# Fitting a helical minibinder to a Rap1a immunity protein domain

A surface that mixes hydrophobic side chains, lysines and exposed backbone poses a chemical problem: a binder must cover the oily parts without stranding polar groups away from water. The target here, a Rap1a immunity protein domain-containing protein from Sphingomonadales, presented such a surface.

Target sequence: MLIAALLALPATAQAMTVAQFLAKVNGLKAKGIFAMGSPDIKLLTNEMKGVAADYRAEIESARAAGRVPHSCPPAKGQAKLGSKDILAEFEAIPLPQRGMSTKTAFYAMMKKRYPCR

Starting minibinder: GLKELLKENQKTYIELILSKIFAVAFAYLNGADDGEAEAEKVIKKQEKKAEKVAKKVLKEAKKEAKKQ

Co-folded model of the target and the binder:
């Protein structure tokens, strides 16, 4: 049990919550031009890059294996998502539920927008 | 006028910040093999837009100052 607990003390994959993500975005917006040197820009960029890369890899893996993927995004170049769409989805999450990870929220958004049929 | 340019300048910098945060993610979602290279193109275009607006603000501000 203790040895298994050490191996099961996970590096949880997601450190950033929706609440943390939105707080940092709103802080950058409030700073305007002075935000351009903020380390939060890179931190948020890396968060979104990782989430999107994981999502794409999961969809591609499922399709290659013949499994039903998590969701069915449109063909390459046909997705019509922008930063405002992603922010609006995160902001629509009720405050008590913003403890979920950005990855969980992103996957839920893609499932809602692009369900498999 | 200068007031309108200042509002445009603020909007343009917010758009640049959002572009930096999301451009790589969006490129990967659209199936780019090198999402960072694609995102860099988008970010540079937005940086040039922001630079142009900032230069207009500076020029208009100098013009208004010289009226004194």
């Amino acid at each position: 049990m203790l040895i298994a607990a050490l191996l099961a003390l996970p590096a949880t994959a997601q450190a950033m919550t929706v609440a943390q993500f939105l707080a940092k975005v709103n802080g950058l917006k409030a700073k305007g031009i002075f935000a351009m040197g903020s380390p939060d820009i890179k931190l948020l960029t890396n968060e979104m890059k990782g989430v999107a890369a994981d999502y794409r890899a999961e969809i591609e893996s499922a399709r290659a294996a013949g499994r039903v993927p998590h969701s069915c995004p449109p063909a390459k170049g046909q997705a019509k998502l922008g930063s405002k769409d992603i922010l609006a989805e995160f902001e629509a999450i009720p405050l008590p539920q913003r403890g979920m990870s950005t990855k969980t929220a992103f996957y839920a958004m893609m499932k809602k927008r692009y369900p498999c049929r | 006028g200068l007031k309108e340019l200042l509002k445009e300048n603020q909007k343009t910098y917010i758009e640049l910040i959002l572009s930096k945060i999301f451009a790589v993610a969006f490129a990967y979602l659209n199936g780019a093999d090198d999402g960072e290279a694609e995102a860099e193109k988008v970010i540079k275009k937005q940086e040039k837009k922001a630079e142009k607006v900032a230069k207009k603000v500076l020029k208009e501000a100098k013009k208004e100052a010289k009226k004194q």

The binder had 68 residues in two helices, the first lying against the target. All structures and binding outcomes here were computed rather than measured. Each candidate was made from, and compared with, the working design, meaning the best one so far.

## 1. S19V/F26I

The S19V/F26I variant was predicted to bind the target better. In the binder's first helix, Phe26 had rested on target Leu81, whereas Ile26 lay against target Gly82, Ser83 and Ile86. Binder Val19 only grazed target Ser83, where serine had made no lasting contact. The branched isoleucine may have suited this patch better than a ring, but neither change was tested alone. Both were carried forward.

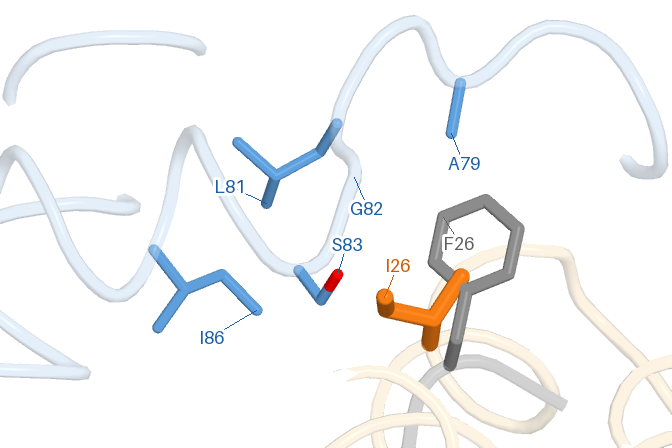
F26I, with the old side chain in gray, the new one in orange, and target residues including Leu81, Gly82, Ser83 and Ile86 in blue. Each close-up shows one of several predicted models, with close polar atoms joined by dashes; the discussion ignores those that don't recur across predictions.

## 2. V24Y/I26F

For V24Y/I26F, the predicted outcome was essentially unchanged affinity. Binder Tyr24 kept valine's contact with target Lys49 and added Thr45, while the restored Phe26 exchanged target Ser83 and Ile86 for Leu81. A gain at one position may have offset a loss at the other, or both changes may have been neutral. Neither was kept.

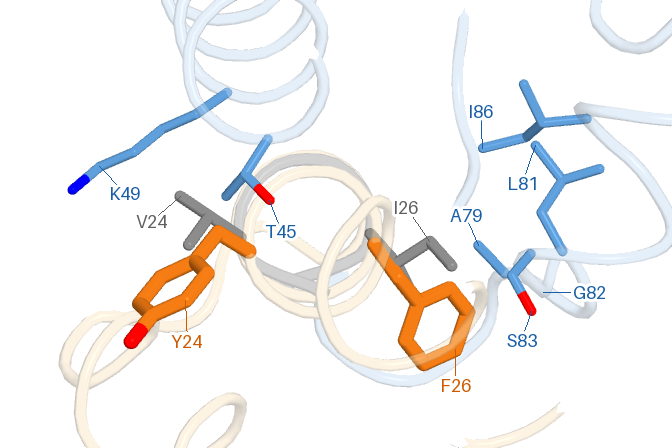
V24Y/I26F, with target Thr45, Lys49, Leu81, Ser83 and Ile86.

## 3. Q10H

In silico, Q10H raised affinity for the target. Binder Gln10, early in the first helix, had no stable partner, and histidine just brushed target Lys29, Ala30 and Gly32. Its ring can both pack and hydrogen-bond, which might suit the end of a target helix, although such light contacts explained little. His10 joined the working design.

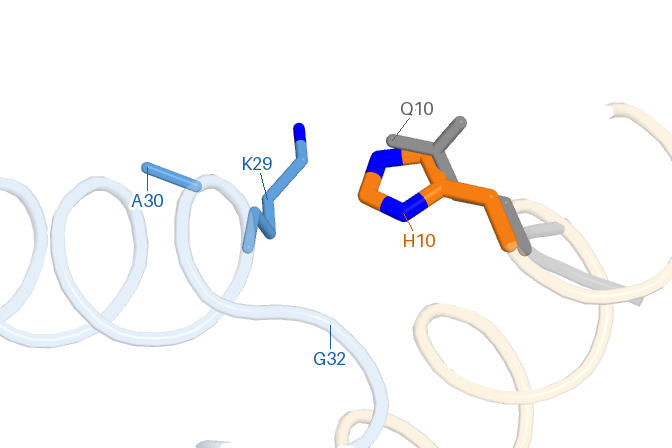
Q10H beside target Lys29, Ala30 and Gly32.

## 4. E15W/I21N/F22V

The thing to know about E15W/I21N/F22V was that it greatly weakened the predicted interaction. Binder Ile21 had packed against target Phe21 and Leu44, and binder Phe22 against target Phe21, Met48, Ser83, Ile86 and Leu87. Binder Glu15 had held no steady contact.

The variant could not be placed reliably on the target. A polar amide and a shortened side chain plausibly spoiled the hydrophobic center of the interface, though the tryptophan may also have contributed. The candidate was dropped.

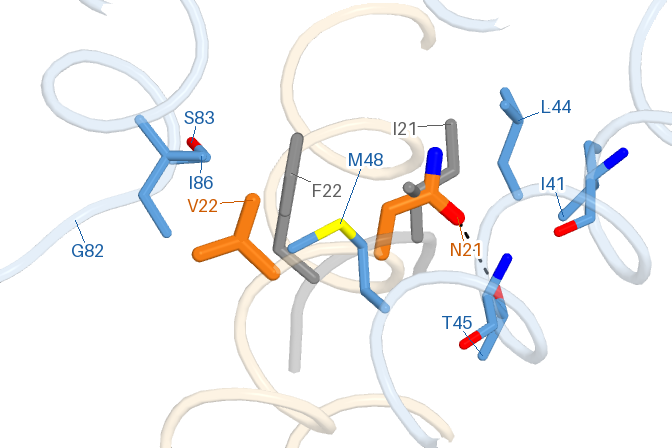
I21N/F22V, with target Leu44, Met48, Ser83 and Ile86.

## 5. L18W

L18W made a worse binder in the prediction. Binder Leu18 had touched target Leu87, and tryptophan kept that contact while reaching target Val25 and Lys29. Next door, binder Ile17 exchanged target Leu28 for Ile41, suggesting that the bulky ring disturbed the local fit. Touching more residues need not mean fitting them better. Leucine stayed.

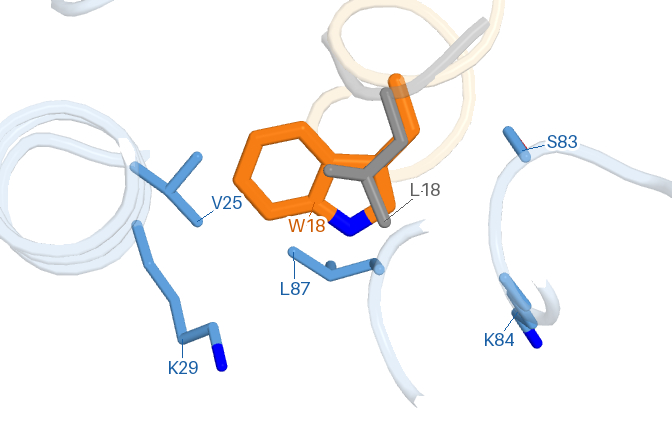
L18W among target Val25, Lys29 and Leu87.

## 6. L29V

The L29V variant was expected to bind about equally well. Near the end of the binder's first helix, Leu29 had contacted target Tyr55, Phe106 and Met110. Valine retained the last two and traded Tyr55 for target Leu81, so this hydrophobic patch seemed to accept either side chain. The working design kept leucine.

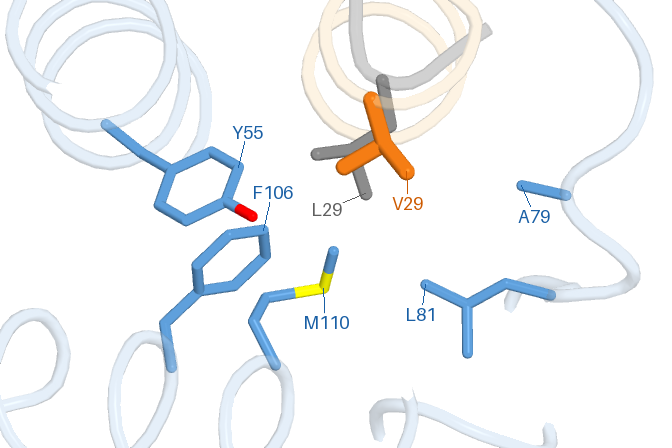
L29V, with target Tyr55, Leu81, Phe106 and Met110.

## 7. I14Q

For I14Q, the prediction was a gain of affinity. Binder Ile14 had simply leaned on target Lys29. Glutamine preserved that packing and added a hydrogen bond to the same residue's backbone. A hydrocarbon side chain cannot make such a bond, so the amide was the likely source of the gain. Gln14 was carried forward.

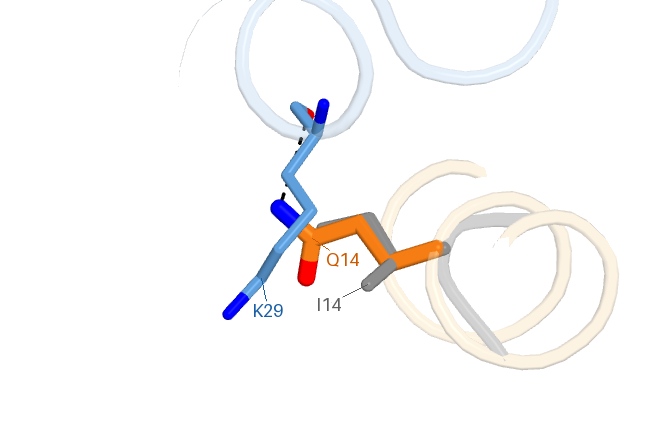
I14Q next to target Lys29.

## 8. Q14K/E15H/E36L

By computation, Q14K/E15H/E36L lowered affinity. Binder Lys14 still touched target Lys29 but lost the backbone hydrogen bond. Binder Glu15 had by now formed a salt bridge with target Lys84, a residue that histidine scarcely reached. In the binder's second helix, Leu36 gave up glutamate's salt bridge to target Lys49. Each change made the binder more positive near a target lysine, a plausible shared cause, and none was kept.

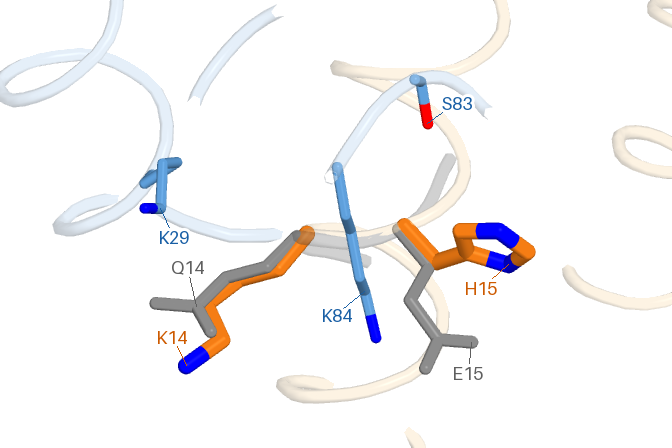
Q14K/E15H, with target Lys29, Ser83 and Lys84.

## 9. L29V

Tried again with binder Gln14 in place, L29V left the modelled interaction about as strong as before. Valine once more exchanged target Tyr55 for Leu81 while holding Phe106 and Met110, which supported the idea of a tolerant patch. The working design was unchanged.

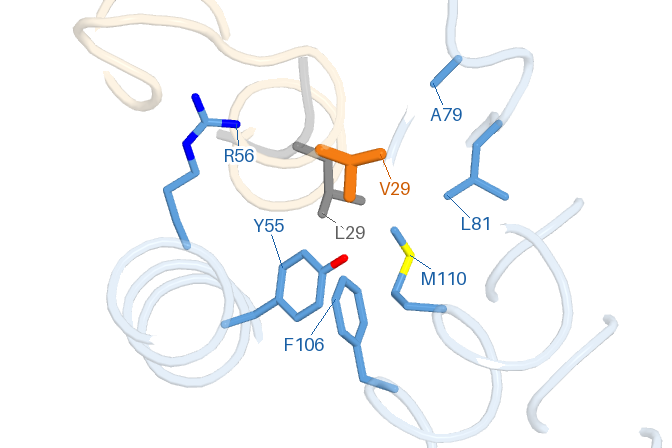
L29V amid target Tyr55, Arg56, Leu81, Phe106 and Met110.

## 10. K20H/V24G

K20H/V24G gave a far worse predicted binder. Like the lysine before it, binder His20 contacted target Ile41 and made a backbone hydrogen bond with target Thr45. Binder Gly24, however, lost valine's packing against target Lys49, and binder Ile17 shifted from target Gly32 and Met36 to Ala35. Glycine both removes packing surface and tends to destabilize a helix, making it a reasonable suspect, though the histidine could not be cleared. Both were discarded.

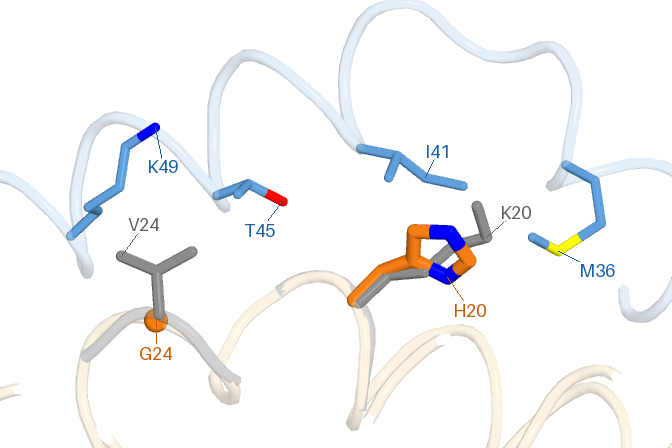
K20H/V24G, with target Met36, Ile41, Thr45 and Lys49.

## 11. L16A/F22L/E36R

The L16A/F22L/E36R variant was computed to bind much worse. Binder Ala16 no longer reached target Met36, and binder Leu22 lost the ring's contacts with target Phe21 and Leu87. Binder Arg36 put a positive charge beside target Lys49, where there had been a salt bridge. Thinner packing and repulsion could both have contributed, and the candidate was set aside.

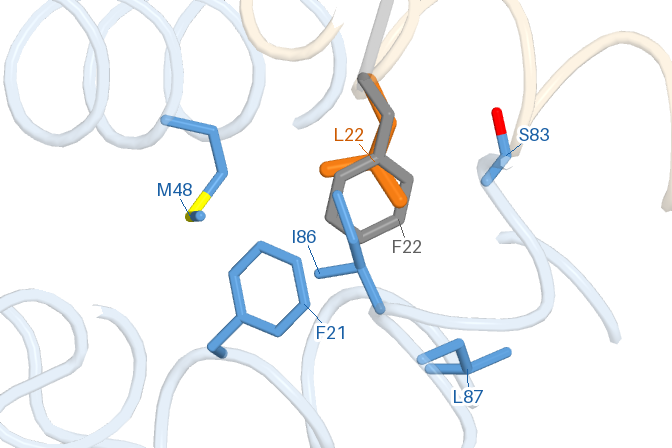
F22L among target Phe21, Met48, Ser83, Ile86 and Leu87.

## 12. N9L/Q14D/E36D

For N9L/Q14D/E36D, the predicted outcome was a loss of affinity. Binder Leu9 lost asparagine's faint contact with target Ile33. Binder Asp14 stayed against target Lys29 without bonding to its backbone, and a similar bond that binder His10 had acquired also vanished. Binder Asp36 kept the salt bridge to target Lys49 but not the packing. Aspartate is short and its side chain normally donates no hydrogen bond, which may explain part of the loss. None of the changes was retained.

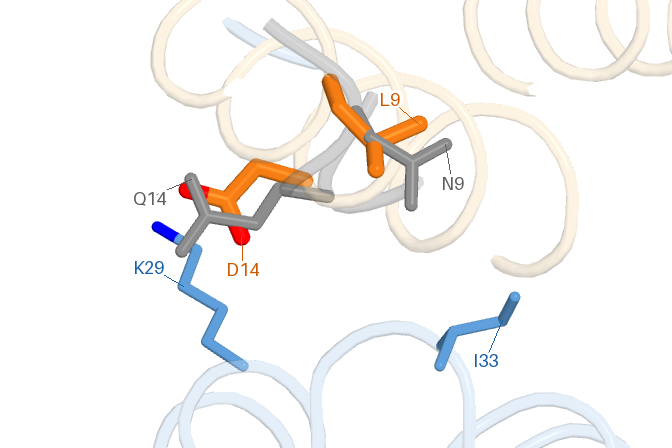
N9L/Q14D, with target Lys29 and Ile33.

## 13. Y13G/E15R/N30L

In silico, Y13G/E15R/N30L reduced affinity. Binder Tyr13 had covered target Gly32, Ile33 and Met36, which glycine hardly reached, and binder Arg15 lost the salt bridge to target Lys84. Binder Asn30 had hydrogen-bonded to the backbone of a target loop at Gly77 and Ala79, whereas leucine merely rested on Ala79. Any of these losses could have mattered, and the working design stood.

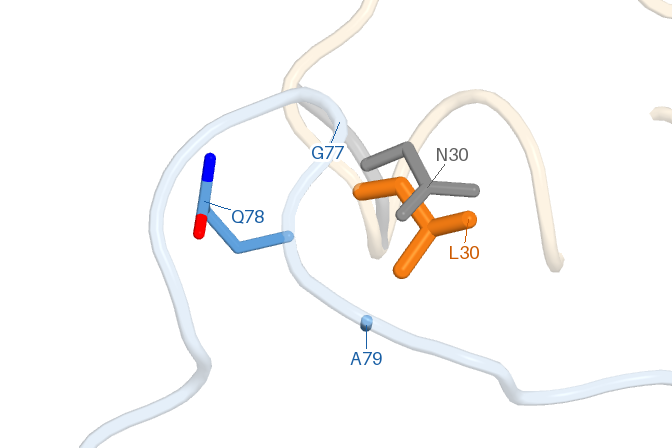
N30L beside target Gly77, Gln78 and Ala79.

## 14. D33K

The point about D33K was that it left the predicted interaction essentially alone. In the loop between the binder's helices, neither aspartate nor lysine held a lasting target contact, which probably explained why reversing the charge mattered so little. Asp33 remained.

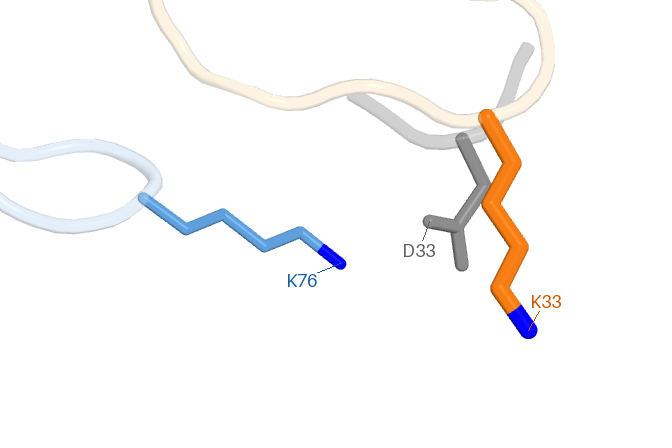
D33K, with target Lys76.

## 15. Y28V/L29V/A54L

Y28V/L29V/A54L made a better binder, as modelled. Binder Tyr28 had only skimmed the target, whereas Val28 settled against target Ala52 and Arg56 and made a backbone hydrogen bond with the latter. Binder Val29 kept target Phe106 and Met110 but lost Tyr55. From the binder's second helix, Leu54 reached target Ile33, which alanine had not.

Since L29V alone had twice been neutral, the gain probably involved position 28, position 54 or both. All three changes were carried forward.

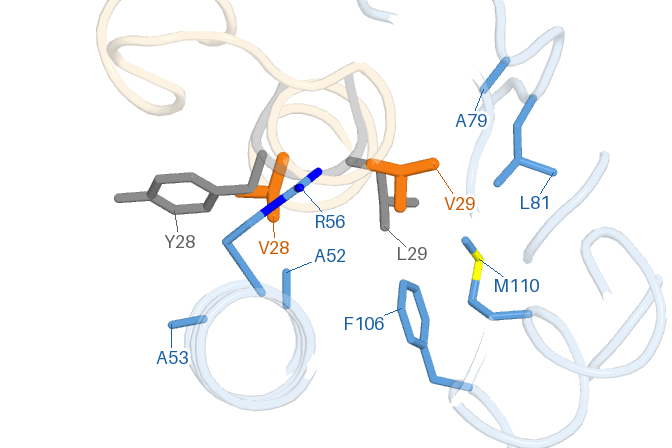
Y28V/L29V, with target Ala52, Arg56, Phe106 and Met110.

## 16. E15P

The E15P variant was predicted to bind far worse. Binder Glu15 had both packed against target Lys84 and paired with its charge, and proline did neither. Proline also lacks the backbone amide hydrogen that a helix needs, so distortion of the main binding helix may have added to the cost. Glutamate stayed.

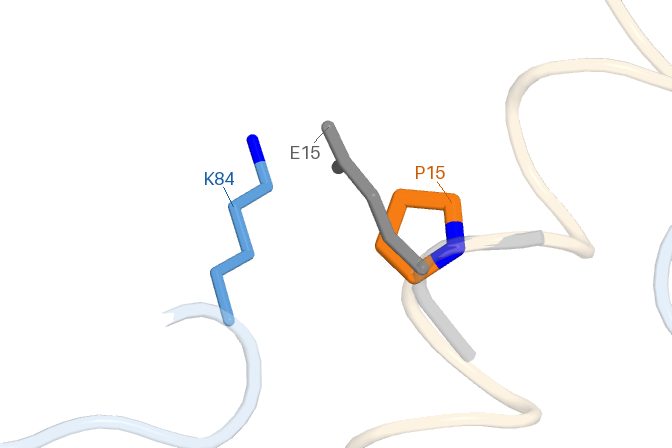
E15P near target Lys84.

## What the target favored

Candidate 15 was the best overall, with far better predicted binding than the start. It carried Q10H/I14Q/S19V/F26I/Y28V/L29V/A54L.

Final sequence: GLKELLKENHKTYQELILVKIFAVAIAVVNGADDGEAEAEKVIKKQEKKAEKVLKKVLKEAKKEAKKQ

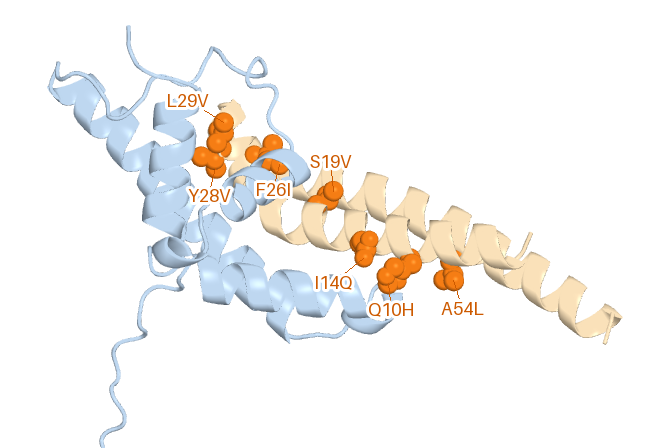
The whole final complex, with the target in pale blue, the binder in pale orange and side chains that differ from the start as orange spheres.

The predictions favored an unbroken first helix with a hydrophobic face. At its center, binder Ile21 and Phe22 met target Phe21, Leu44, Met48, Ile86 and Leu87. Medium-sized aliphatic side chains at binder positions 17, 18, 26, 28 and 29 extended that face, with leucine or valine serving about equally at 29. Binder Tyr13, Leu16 and Leu54 covered the patch around target Ile33 and Met36.

Around this core, the predictions favored polar groups matched to their partners: histidine at binder position 10, glutamine at 14 for the backbone of target Lys29, and asparagine at 30 for the target loop. Glutamates at binder positions 15 and 36 answered target Lys84 and Lys49.

They disfavored proline at binder position 15 and tryptophan at 18. On the less direct evidence of combined changes, they also argued against glycine in the binding helix, smaller or polar residues at its hydrophobic center, aspartate at binder position 14, and positive charges facing target Lys29, Lys49 or Lys84.